Biochemist: The target is a Sushi domain of human CUB and sushi domain-containing protein 1.

Its sequence is: VACPSIEAQLSEHVIWRLVSGSLNEYGAQVLLSCSPGYYLEGWRLLRCQANGTWNIGDERPSCRV

The starting antibody Fv is: VH: QITLKESGPTLVKPTQTLTLTCTVSGFSLTSYGVNWIRQPPGKALEWLGVIWENDNKYYNAAFMSRLTITKDNSKNQVVLTMNNMDPVDTATYYCAREDDSYGETKIDYWGQGTLVTVSS VL: DIQMTQSPSSLSASVGDRVTITCKASQDVQGYLAWYQQKPGKAPKLLIYDASDRYTGVPDRFSGSGYGTDFTFTISSLQPEDIATYFCQQRGRTYYTFGQGTKLEIK

Folding the sequences together gives this model.
């Protein structure tokens, strides 16, 4: 099972790092942060789920000043 | 071995500023987050905030206007500053390490806690 | 703000009993939920993270389950050393919230 590219899921200033699994495959996990000077809102950890989607949930990750 | 130790215990008068220092050992502040959590006597745990390895900080919205967390990686110290203390802020204050290395974020090591008493 | 409500607030049980504690989140937290044990005068100790994963060294009589808003913590066979207060905590956002705690006593 594959998920869409994580870059396409994230807004401006959001930085991601693969922390588990193989990128964009089922079970992959990415940890989110923000460029310097920004603060993350929303989910901090995303997982590629068995249904082929990232678990972005009801609150899309974003970086605010 | 991994340890965290809060400074104190501390007696503070109402309206004064609390400063607590968490000294860590056995891990690097460049690799882990450190949380501050408090517990009023006989009550629930209350999360105050976290400072992450990249210096990003997040605070409990209820305390955000009077709370600051900073750190010095070379001294292995994380500092909590809380302005305008009130008797309701009397609690045991803990610092605790958060491990996010494997996408399974865990608050796994806690300091012993330090009593902060706010009274006139 | 996400609020975490534990039930019951306290309970008494006998050694060997199965003990169940629940935690309800006011909003979806997916699987980002932890359970802690706190003995009097001591710092909390992590037992369960990610709703169901036991932390290193935690006996297998402790377990957790749930997803979304409704979570359960179980002690399969209560031991005398399990006297403590137990807390749930959501960890799905950049901020964290604890439940009010459940005090467990042995009768």

Structural biologist: All the structures and binding effects we discuss are computed predictions, not laboratory measurements.

Biochemist: Numbering sequentially along each chain, the first round makes light Q30->T and Y32->Q in CDR-L1. What happens?

Structural biologist: Predicted binding is reduced. The pair shortens a polar side chain and removes an aromatic ring, but neither design has a reliable placement on the target, so contacts cannot explain the loss. The starting design remains the parent, meaning the best so far.

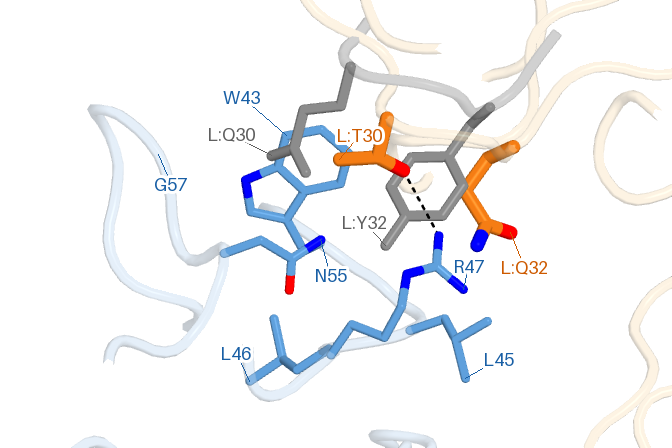
Light Q30->T and Y32->Q near target W43, L45, R47 and N55, with old side chains gray, new ones orange and target residues blue. Throughout, dashed lines are the polar contacts of just the one model drawn; the description keeps to bonds found in a majority of the models.

Biochemist: What about light V29->Y, in the same loop?

Structural biologist: That is also expected to reduce affinity. A small branched side chain becomes a bulky ring, but the docking stays uncertain and the cause is unclear. Valine stays.

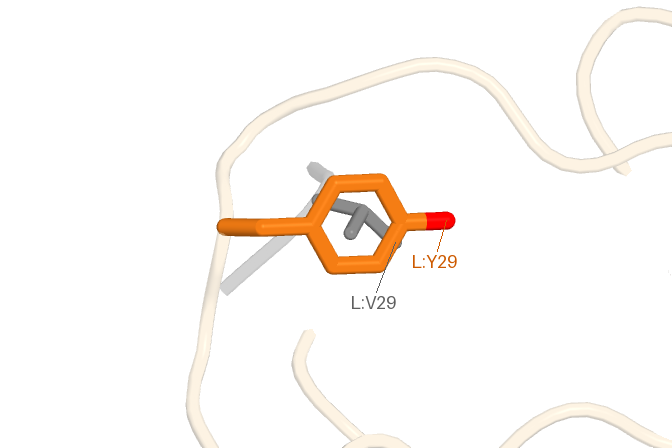
Light V29->Y, with the old binder laid onto the new pose and no target residue near enough to draw.

Biochemist: And light R93->S, in CDR-L3?

Structural biologist: Predicted binding is reduced, so the parent keeps arginine. Serine gives up both reach and positive charge, though without a trustworthy pose I cannot say which matters.

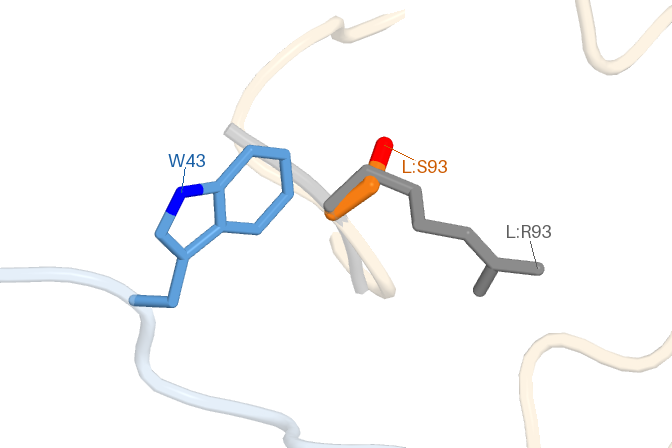
Light R93->S beside target W43, with the old binder overlaid on the new pose.

Biochemist: Next come heavy D100->I and T105->I, both in CDR-H3. How do they fare?

Structural biologist: Predicted binding is greatly improved, and this becomes the parent. The antibody now takes a credible pose, with heavy I100 against target L31 and heavy I105 against target L45. Both leucines lie in strands, and covering them with hydrophobic side chains is probably more favorable than bringing up a carboxylate or hydroxyl. The substitutions arrive together, so neither gets sole credit.

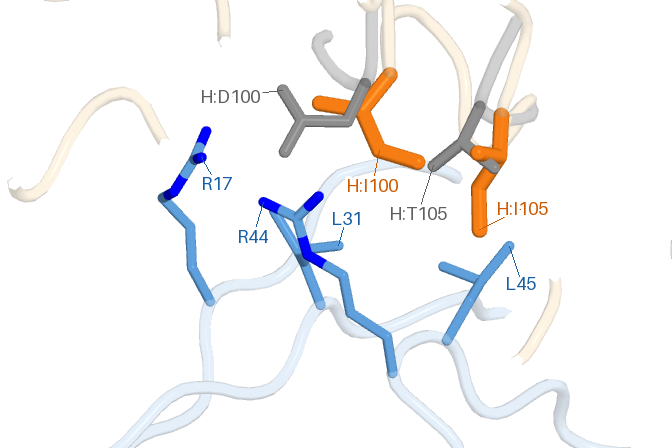
Heavy D100->I and T105->I with target R17, L31, R44 and L45.

Biochemist: On that parent, what does light Y32->K do in CDR-L1?

Structural biologist: It leaves predicted binding essentially unchanged, and is not kept. The tyrosine lies against target W43, L45 and R47, and hydrogen bonds to target N55 and the L45 backbone. Lysine retains only the packing with L45.

The pose also shifts. Heavy W52 trades target L40 and R44 for L31, heavy Y58 picks up target S33 and R44, and heavy E53 loses its salt bridge to target R44. The new contacts may offset the lost ones.

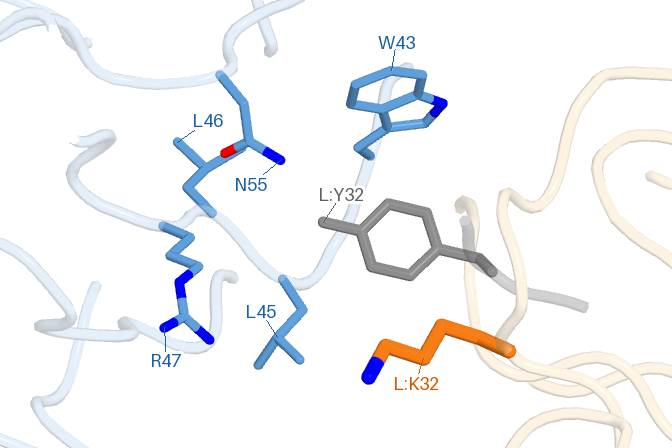
Light Y32->K with target W43, L45, R47 and N55.

Biochemist: What if CDR-H3 takes heavy I105->L?

Structural biologist: Predicted binding is about the same, so isoleucine stays. The isomers differ in where they branch, and either rests on target L45. Elsewhere, heavy Y58 loses contact with target Y39, at no evident net cost.

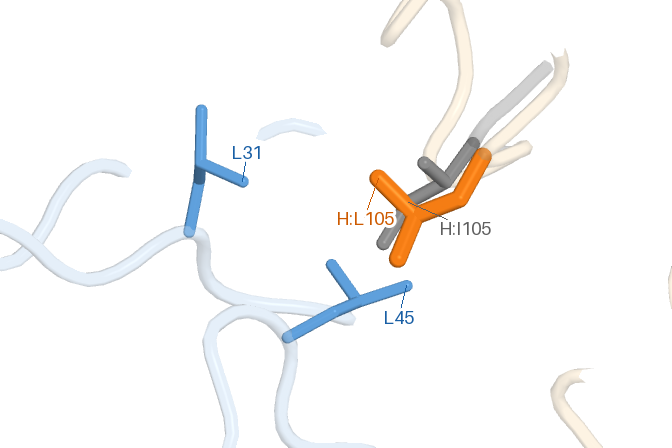
Heavy I105->L beside target L31 and L45.

Biochemist: How does heavy E53->W, in CDR-H2, turn out?

Structural biologist: It is expected to reduce affinity sharply, and is dropped. Glutamate forms salt bridges with target R17 and R44. Tryptophan leans on target R17 and L31 but offers no countercharge. Although light Y96 gains contact with target R44, heavy W52 leaves target L40, and heavy Y58 loses its hydrogen bond to that residue's backbone. I infer that bulk is a poor replacement for an acid beside these arginines.

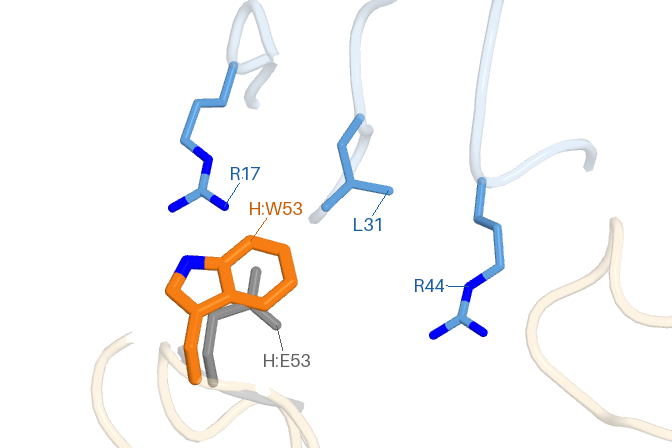
Heavy E53->W with target R17, L31 and R44.

Biochemist: The next round combines heavy I100->V and I105->L. What is the result?

Structural biologist: Predicted binding is reduced, and the parent stands. The two positions still meet target L31 and L45, but their surroundings change. Heavy W52 moves from target L40 to L31 and L32, and heavy E53 loses its bridge to target R44. The target L40 backbone hydrogen bonds to light T94 instead of heavy Y58. Perhaps the combined change in shape seats CDR-H2 less well.

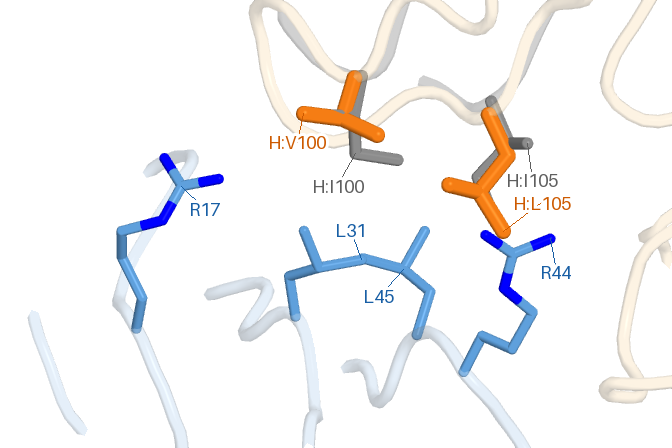
Heavy I100->V and I105->L among target R17, L31, R44 and L45.

Biochemist: And heavy G33->D, in CDR-H1?

Structural biologist: That is expected to enhance affinity slightly, and it is carried forward. Glycine has no consistent contact with the target, whereas aspartate forms a salt bridge with target R44. The gain may be small because heavy E53 already pairs with that arginine, and because charged groups pay a price for shedding water.

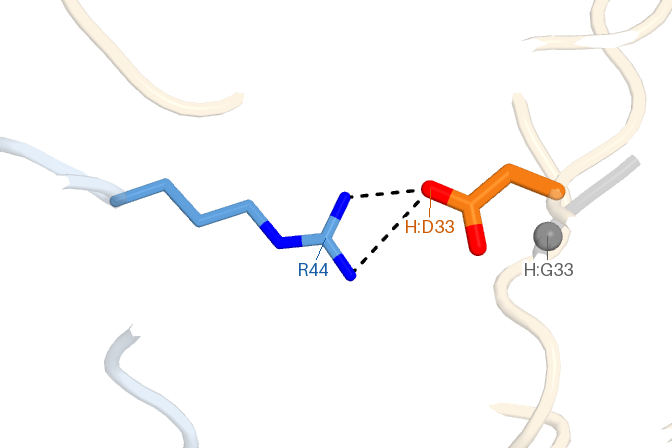
Heavy G33->D beside target R44.

Biochemist: What comes of heavy Y102->N in CDR-H3 together with light G92->D in CDR-L3?

Structural biologist: Predicted binding is greatly reduced, and neither is kept. In the parent, heavy Y102 only grazes target V19, S20 and Q29, while light G92 brushes target G42, W43 and R44. The variant has no dependable pose. There may be little room for a side chain at light 92, but losing the tyrosine could matter too.

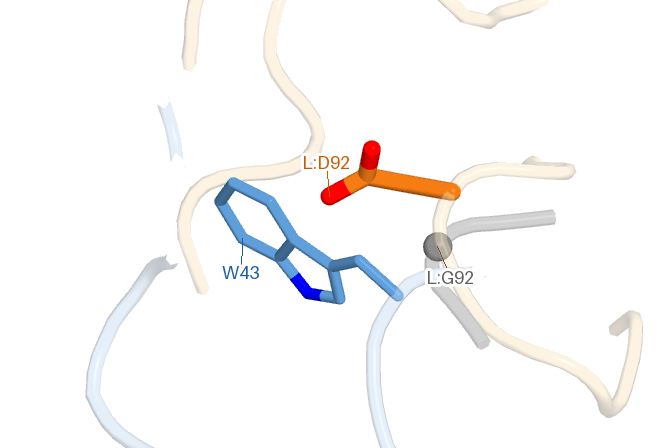
Light G92->D beside target W43.

Biochemist: What does heavy I100->V do by itself?

Structural biologist: Predicted binding is effectively unchanged, and the parent keeps isoleucine. Valine is a carbon smaller yet still reaches target L31, which seems sufficient here, even though heavy W52 loses contact with target L40.

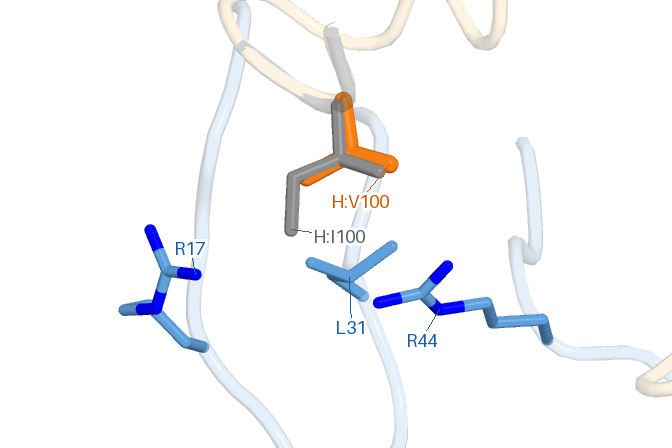
Heavy I100->V with target R17, L31 and R44.

Biochemist: And heavy I100->A, paired with light D28->I in CDR-L1?

Structural biologist: This pair is expected to reduce affinity, so it is set aside. Light I28 settles against target W43, which the aspartate hardly reaches, but heavy A100 meets target V19 instead of L31. Heavy D33 switches its salt bridge from target R44 to R17, and heavy W52 leaves target L40 and R44 for I15 and W16. Alanine may be too small to hold the heavy chain in place, though its effect is not isolated.

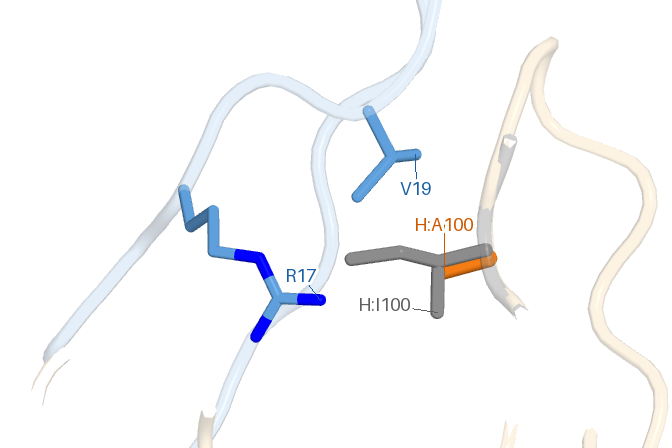
Heavy I100->A near target R17 and V19, with the old binder superimposed on the new pose.

Biochemist: How about heavy N54->Q in CDR-H2 with light G92->Y?

Structural biologist: Predicted binding is strongly reduced, and the parent is retained. Heavy N54 only skims target S33, as light G92 does the target loop from G42 to R44, yet the variant cannot be placed reliably. Crowding at light 92 would again fit, but the longer amide at heavy 54 may contribute.

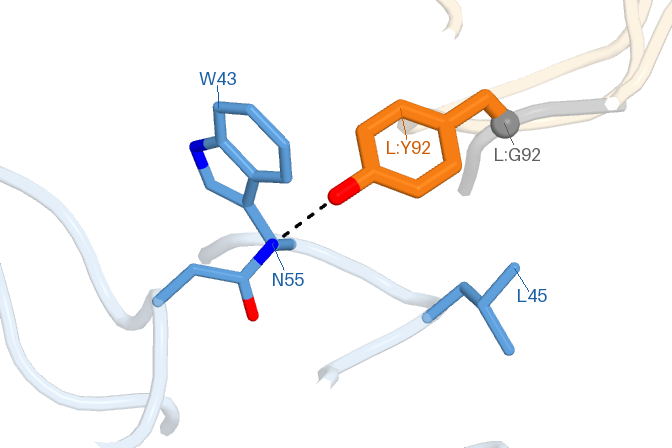
Light G92->Y near target W43, L45 and N55, with the old binder laid onto the new pose.

Biochemist: Heavy I105->L now returns, on the parent carrying heavy D33. What happens?

Structural biologist: Predicted binding is improved, and the leucine variant becomes the parent. Both isomers pack against target L45, so the contacts do not explain the gain. The same substitution is neutral before heavy D33 arrives, which suggests that its value depends on the surrounding sequence.

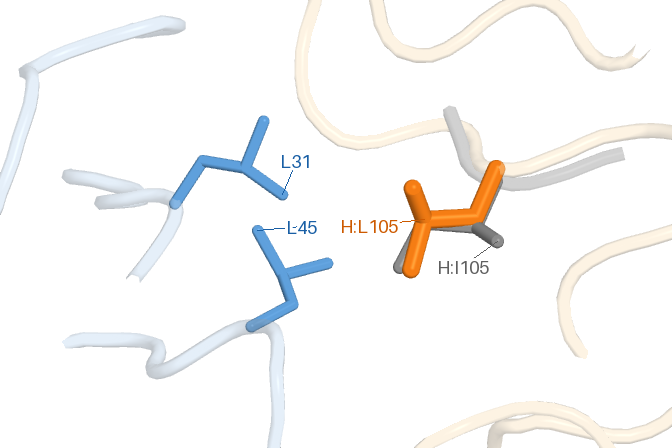
Heavy I105->L with target L31 and L45.

Biochemist: With heavy D33 and L105 in place, what does heavy I100->V do?

Structural biologist: It leaves predicted binding roughly unchanged, so isoleucine stays. Valine maintains contact with target L31, while heavy E53 loses its salt bridge to target R44. Heavy V100 with L105 is unfavorable in the earlier background. Possibly heavy D33 now cushions the loss by giving that arginine another partner.

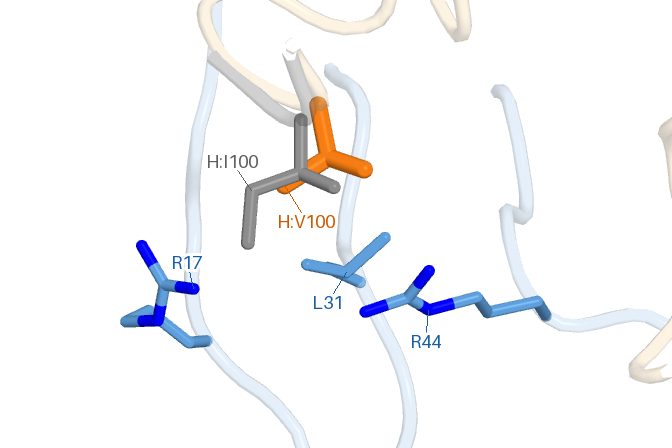
Heavy I100->V near target R17, L31 and R44.

Biochemist: What about light Q30->T in CDR-L1 with light G92->E in CDR-L3?

Structural biologist: They are expected to reduce affinity greatly, and are not adopted. In the parent, light Q30 lies against target W43 and N55, hydrogen bonding to both the side chain and backbone of N55. The backbone of light G92 hydrogen bonds to that of target R44. After the substitutions, no convincing pose remains. Threonine may be too short to replace glutamine, and glutamate may obstruct the close backbone approach, but I cannot separate the two.

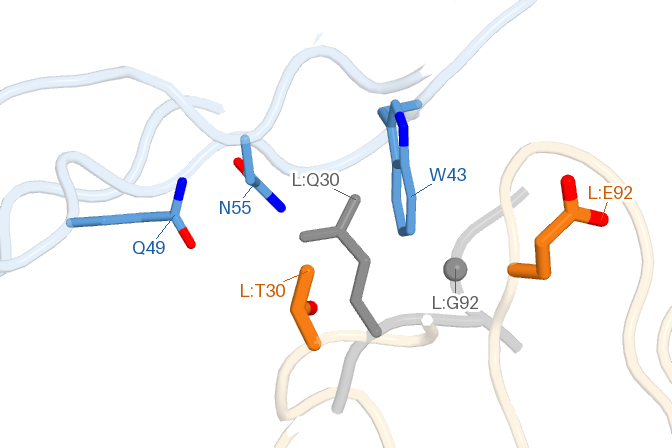
Light Q30->T and G92->E with target W43, Q49 and N55.

Biochemist: Which design comes out best overall?

Structural biologist: The one carrying heavy G33->D, D100->I and T105->L, with the light chain unaltered. Its predicted binding is greatly improved over the start, and confidence in its modelled interface is moderate.

Its sequence is: VH: QITLKESGPTLVKPTQTLTLTCTVSGFSLTSYDVNWIRQPPGKALEWLGVIWENDNKYYNAAFMSRLTITKDNSKNQVVLTMNNMDPVDTATYYCAREDISYGELKIDYWGQGTLVTVSS VL: DIQMTQSPSSLSASVGDRVTITCKASQDVQGYLAWYQQKPGKAPKLLIYDASDRYTGVPDRFSGSGYGTDFTFTISSLQPEDIATYFCQQRGRTYYTFGQGTKLEIK

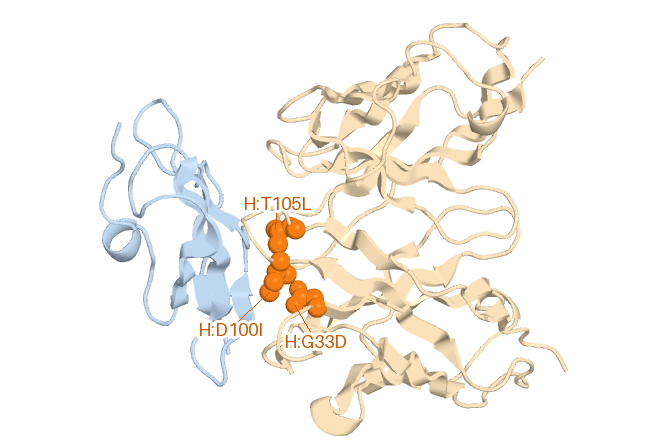
The whole final complex, with the target pale blue, the binder pale orange and side chains that differ from the start as orange spheres.

Biochemist: So what does this target want from a binder?

Structural biologist: The predictions favor aliphatic side chains over its strand leucines: isoleucine at heavy 100 for target L31, with valine tolerated once heavy D33 is present, and leucine at heavy 105 for target L45 in that same background. They also favor acids beside its arginines, with heavy E53 bridging target R17 and R44, and heavy D33 adding a little at R44.

Other contacts are modelled but not probed by substitution. Heavy W52, heavy Y58 and light T94 gather around target L40, while light D50 and the heavy G103 backbone engage target R47. The retained light residues cover the rest: Q30 and Y32 meet target W43 and N55, though lysine is tolerated at light 32, and light R93 lies on target W43 and pairs with target E59.

The predictions argue against tryptophan at heavy 53, the polar starting pair at heavy 100 and 105, and, in the starting background, tyrosine at light 29 or serine at light 93. They also favor avoiding alanine at heavy 100 and keeping glycine at light 92, although both lessons rest on paired substitutions.